Biochemist: The target is an Asp23/Gls24 family envelope stress response protein from Kribbella.

Target sequence: MLPPRPPGPLDSSPPDRTVDLPAGALADLAVAIWRLDTKLPDGAPGRRQAHAVRDALTDAGVETQAYDGVDFDPGLAIRVIAFQPTAGLQQERILETVRPAVSVRGAILTLAEVIVGVPVEKESA

Starting minibinder: SKKEEKAFKKVLKEFRKRVKKKAKSYSEERKEPLLPNSERYEKFMIEAFKNGEIDAKQAKAYADRFLN

Predicted starting complex, target first:
């Protein structure tokens, strides 16, 4: 039997008060806000609010990192979804961040998920 | 051809060996993504070879670039 808990005012807590939250839920929230902040065009309705929410996450130590245009290094905090032959490349380069990396106070919580372009190899003689 | 398939399999075998060797030089945070990303890269090379898009020599070039 679980009795209902009446609603009560939340105390203004000291700056160091914490609550437990599933890490996956936090990561999903950070990713959702990142998508809003990056996918809405400048000036679109809601874009400023999305940016403000992302700023609040940053203030709490929750950061997202994208890798679009970064040269690929196999030790980056990324998981490659696909490698795609891409004209004009001299080395592997991250073409698109599908999901950003999420970190909390400097510790990686989840890896980015990316698509990497690879140079087109010349045909063998 | 069976000769080309044998050469490609040798490229993959050396690639896996070189990935394990490279992992020894990585910090713990860098090791975590290395193996899954190398497995995805290997899958890319296998699919490209099966589709006739690359031969074993081209696969070697891809493998060398991933590791260097």
């Amino acid at each position: 039997m679980l009795p209902p808990r009446p609603p009560g005012p939340l105390d203004s807590s000291p700056p160091d008060r914490t609550v437990d939250l599933p890490a996956g839920a936090l990561a999903d929230l950070a990713v959702a806000i990142w998508r809003l902040d990056t996918k809405l065009p400048d000036g679109a309705p809601g874009r400023r609010q999305a940016h403000a929410v992302r700023d609040a996450l940053t203030d709490a130590g929750v950061e997202t990192q994208a890798y679009d245009g970064v040269d690929f290094d196999p030790g980056l905090a990324i998981r490659v979804i696909a490698f795609q032959p891409t004209a004009g490349l001299q080395q592997e380069r991250i073409l698109e961040t599908v999901r950003p990396a999420v970190s909390v106070r400097g510790a990686i919580l989840t890896l980015a998920e990316v698509i990497v372009g690879v140079p087109v190899e010349k045909e063998s003689a | 051809s069976k000769k080309e398939e044998k050469a490609f399999k040798k490229v993959l075998k050396e690639f896996r060996k070189r990935v394990k060797k490279k992992a020894k030089s990585y910090s713990e945070e860098r090791k975590e993504p290395l193996l899954p990303n190398s497995e995805r890269y290997e899958k890319f090379m296998i699919e490209a070879f099966k589709n006739g898009e690359i031969d074993a020599k081209q696969a070697k070039a891809y493998a060398d670039r991933f590791l260097n």

Structural biologist: All the structures and binding effects we discuss are predicted, not measured.

Biochemist: What does Y26->I/R40->K do to the starting binder?

Structural biologist: It ranks far worse. The binder's R40 hydrogen-bonds to the target backbone at V80 and I81, while loop residue Y26 only grazes the target. The variant cannot be placed reliably, so its contacts are unknown and neither change can be singled out.

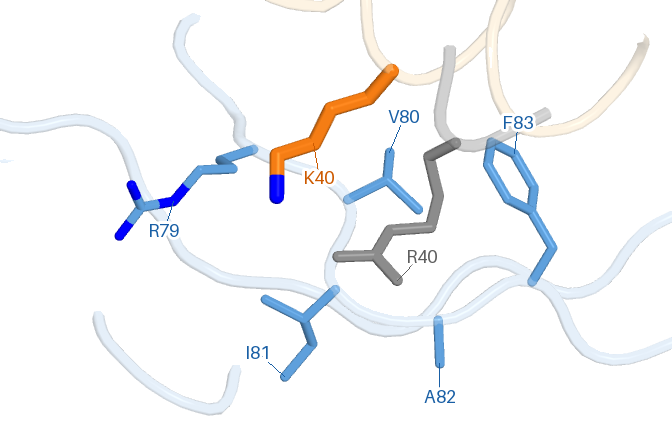
R40->K near target R79, V80, I81, A82 and F83, with the old side chain gray, the new one orange and target residues blue. In every panel, a dashed line is a polar contact in that particular model; the text counts only contacts that most of the models share.

Biochemist: What about P33->F/F44->E?

Structural biologist: The calculation strongly disfavors it. In binder helix 2, F33 lies against target G75, L76, A77, I108 and L111, where proline made only light contact. E44 trades packing against target F83, P85 and V118 for a salt bridge with R79, and the binder shifts. Losing that nonpolar contact may outweigh any gain.

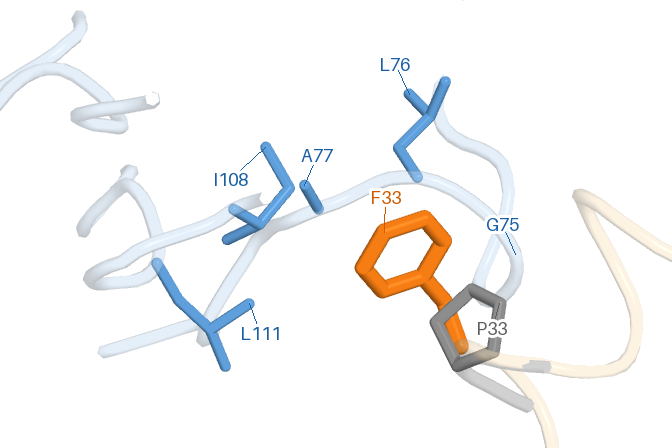
P33->F near target G75, L76, A77, I108 and L111, with the old binder laid onto the new pose.

Biochemist: And F44->M/F66->G?

Structural biologist: That is far inferior by the score. It removes the rings that meet target F83, P85 and V118 from helix 2, and F72 and P74 from helix 3. No dependable complex emerges, so lost aromatic packing is only a plausible explanation.

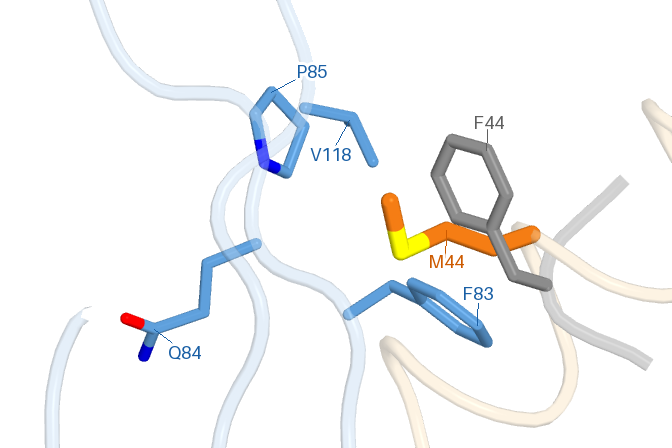
F44->M near target F83, Q84, P85 and V118.

Biochemist: How does P33->M/A61->R fare?

Structural biologist: It ranks worse. M33 rests against target G75 to A77 and L111, and R61 forms a salt bridge with target E121. However, binder R65 loses its salt bridge to E92, and Q58 its hydrogen bond to the K122 backbone. The added arginine may disturb its helix 3 neighbors.

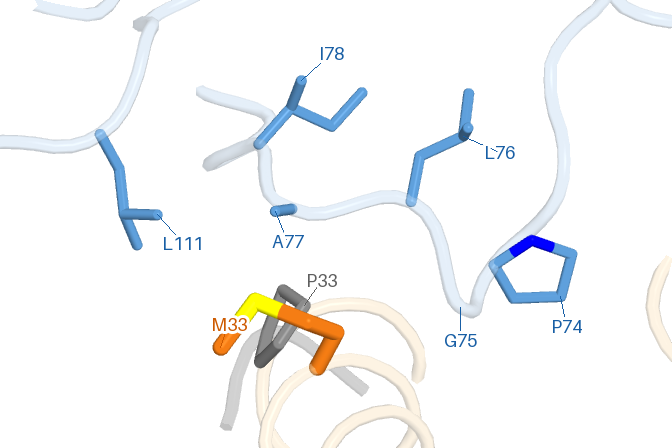
P33->M near target P74 to I78 and L111.

Biochemist: What happens with P33->N/R40->A?

Structural biologist: It is predicted to stabilize the complex and becomes the best design so far. N33 hydrogen-bonds to the target's G75 backbone and to R79, and binder N37 gains a bond to the P74 backbone. A40 gives up arginine's hydrogen bonds but still touches target F83. A small amide may suit this loop's exposed backbone, though either change could supply the benefit.

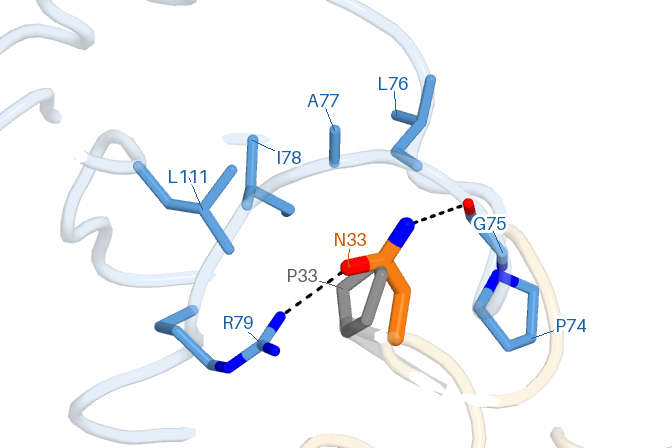
P33->N near target P74 to R79 and L111.

Biochemist: From there, what does N37->Y/Q58->K do?

Structural biologist: It is computed to be highly unfavorable, with no trustworthy placement. N37 had hydrogen-bonded to the target backbone at P74, I78 and V80, and Q58 at E121. Tyrosine may be too bulky for that space, but the lysine could also contribute.

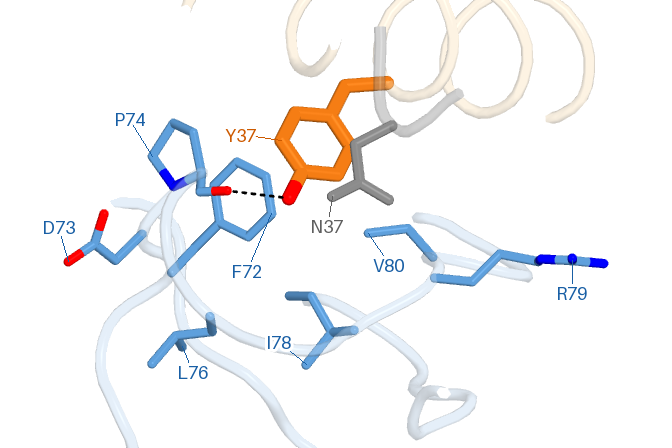
N37->Y among target residues including F72, P74, I78 and V80.

Biochemist: And Y41->R/E47->D?

Structural biologist: This variant ranks better, so both changes carry forward. R41 keeps tyrosine's contact with target F83 and adds a salt bridge to E92. Arginine's long stem and charged tip suit an aromatic residue beside an acid. Binder position 47 has no persistent contact before or after, making R41 the likelier cause, although it is not tested alone.

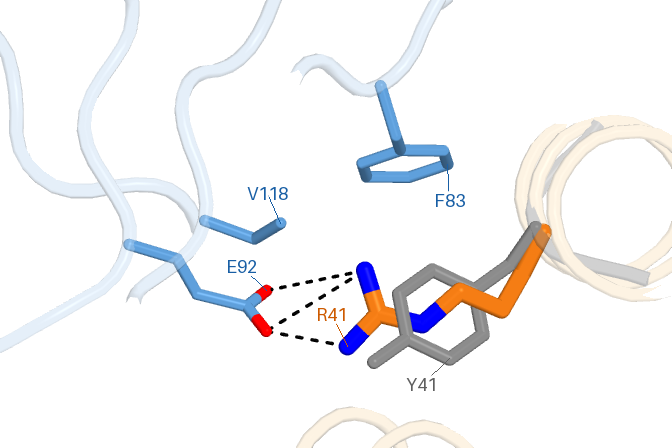
Y41->R near target F83, E92 and V118.

Biochemist: What about E32->L/R65->F?

Structural biologist: It is predicted to destabilize the complex greatly. F65 still lies against target E92 and P119 but cannot form arginine's salt bridge with E121. Binder position 32 also loses its backbone hydrogen bond to target R79. A neutral ring is probably a poor partner for those acids.

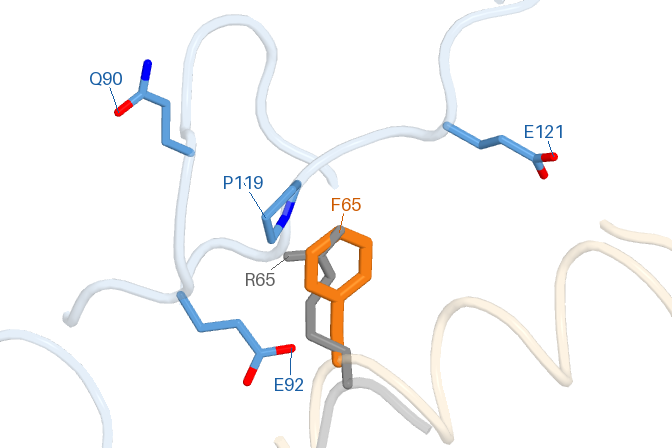
R65->F near target Q90, E92, P119 and E121.

Biochemist: How does R65->H/F66->N compare?

Structural biologist: It is inferior by the score. H65 replaces the salt bridge to target E121 with a hydrogen bond. N66 still touches target P74 and bonds to E92, but loses F72 and F83. The new polar contacts apparently do not repay the lost charge pairing and aromatic packing.

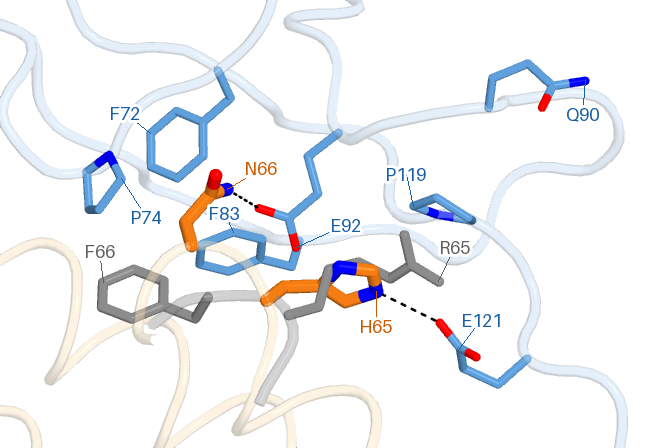
R65->H/F66->N near target F72, P74, F83, E92, P119 and E121.

Biochemist: And Y26->W/A61->G?

Structural biologist: It ranks about the same and is not kept. W26 settles against target P74 and G75, while G61 nearly loses alanine's contact with target E121. The effects might cancel, or both might be small.

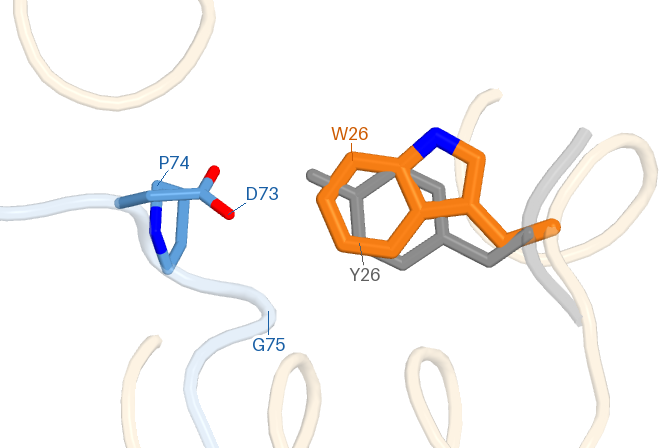
Y26->W near target D73, P74 and G75.

Biochemist: What comes of F44->Q/D55->Y?

Structural biologist: It is strongly disfavored by the calculation. Q44 loses the packing against target F83 and P85, and Y55 loses the binder loop's hydrogen bond to target S124. The binder shifts, and neither new residue finds a lasting partner. This again suggests that position 44 needs a nonpolar ring.

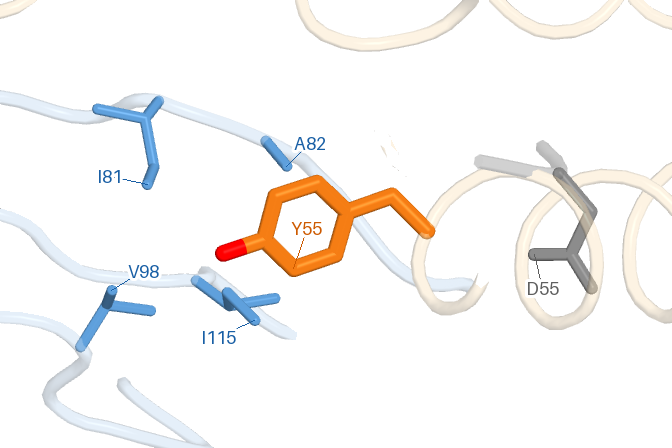
D55->Y with target I81, A82, V98 and I115, the old binder laid onto the new pose.

Biochemist: What about F44->Y/A61->G?

Structural biologist: That ranks worse. Y44 still meets target F83 and P85, but G61 only brushes E121, and binder N37 loses its bonds to the I78 and V80 backbone. Since the same glycine appeared in a neutral variant, I suspect tyrosine's hydroxyl, although W26 could have masked a cost there.

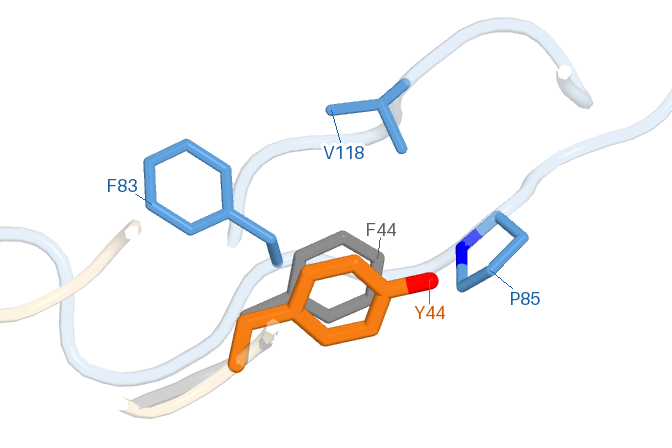
F44->Y near target F83, P85 and V118.

Biochemist: How does P36->R/N37->S do?

Structural biologist: The calculation favors it, making it the best design so far. Proline touched target R79; R36 keeps that contact, reaches L111 and hydrogen-bonds to the I78 backbone, despite the nearby positive charge. S37 gives up asparagine's backbone bonds and sits against target F72. Arginine may take over some backbone recognition while serine eases the fit, but their effects are not separated.

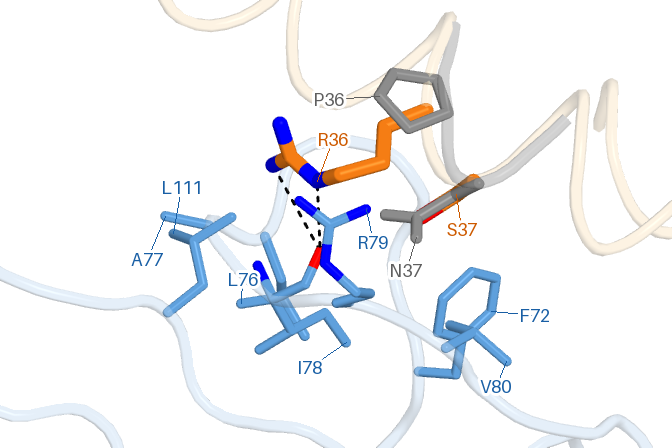
P36->R/N37->S near target F72, L76 to V80 and L111.

Biochemist: On that background, what does R30->K/D55->T do?

Structural biologist: It ranks far worse. Binder position 30 only skims the target with either side chain. T55 loses the hydrogen bond to target S124, and binder R36 loses its bond to I78. These modest differences do not fully explain so large a drop.

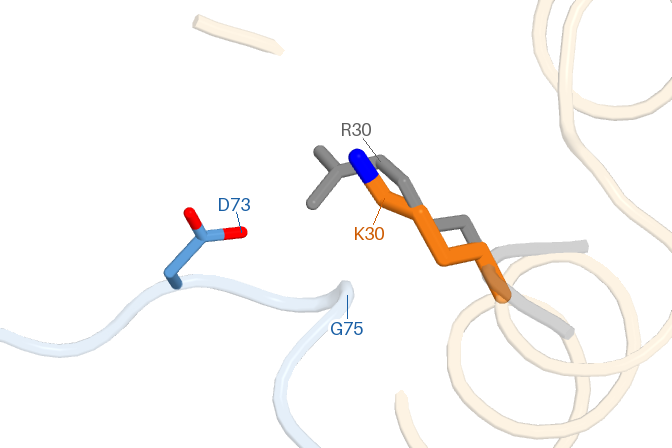
R30->K near target D73 and G75.

Biochemist: And N33->S/A40->G?

Structural biologist: The pair is computed to be very unfavorable, and its placement is uncertain. N33 had bonded to the target's G75 backbone, while A40 fitted against V80 and F83. Serine may be too short, and glycine removes a methyl group and may loosen the helix.

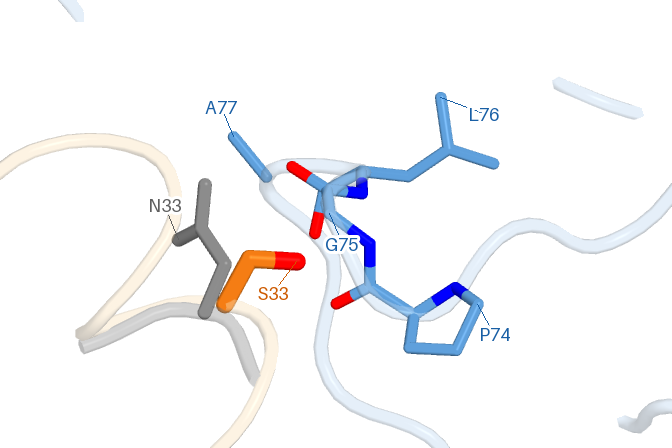
N33->S near target P74 to A77, with the variant laid onto the earlier design's pose.

Biochemist: What about R36->Q/R65->N?

Structural biologist: It is predicted to destabilize the complex severely. Q36 loses the bond to target I78 and hardly reaches R79 or L111. N65 loses the salt bridge to target E121 and the contact with P119. Both sites seem to benefit from arginine's length, and position 65 probably from its charge too.

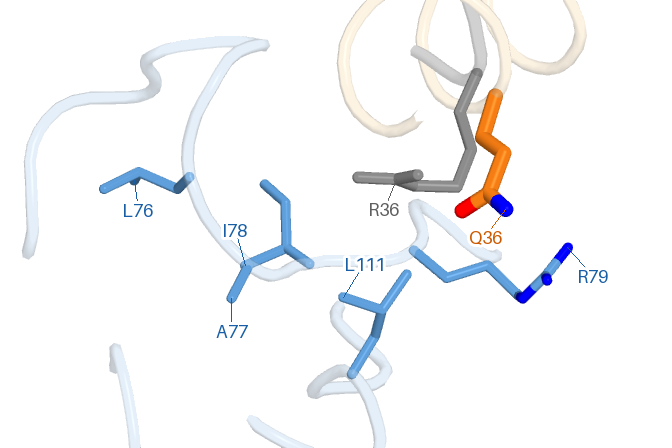
R36->Q near target L76 to R79 and L111.

Biochemist: Which design is best overall?

Structural biologist: The one carrying P33->N/P36->R/N37->S/R40->A/Y41->R/E47->D. It ranks far better than the start, and its interface is predicted with confidence.

Final sequence: SKKEEKAFKKVLKEFRKRVKKKAKSYSEERKENLLRSSEAREKFMIDAFKNGEIDAKQAKAYADRFLN

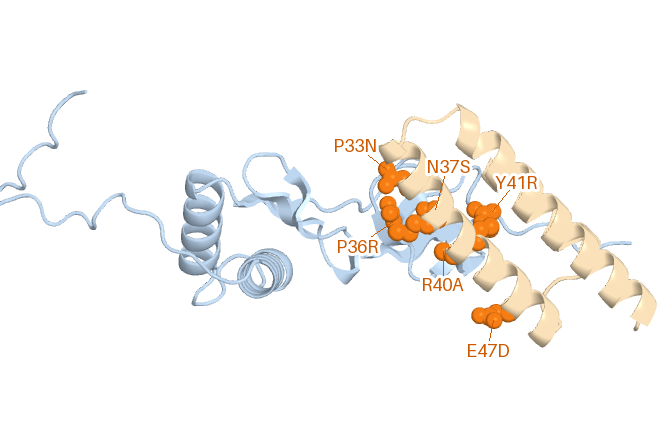
The final complex, with the target pale blue, the binder pale orange and side chains that differ from the start as orange spheres.

Biochemist: So what does this target want from a binder?

Structural biologist: The predictions favor hydrogen bonds to its exposed backbone around a nonpolar center. In binder helix 2, N33, the L34 backbone and R36 bond to target G75, P74 and I78, respectively. Small S37 and A40 fit against target F72, V80 and F83. Phenylalanines are favored at binder position 44, against F83 and P85, and at 66, against F72 and P74.

They also favor long, positive side chains facing the target's acids: R41 with E92, and R65 with E121. Binder Q58, A61 and Y62 follow the target's V118 to E123 stretch, while D55 bonds to S124.

The calculations argue against polar replacements for those phenylalanines, shorter or neutral residues at binder positions 36 and 65, a bulky ring at 37, glycine at 40 or 66, and losing D55. Each variant pairs two changes, so these preferences for single positions remain inferences.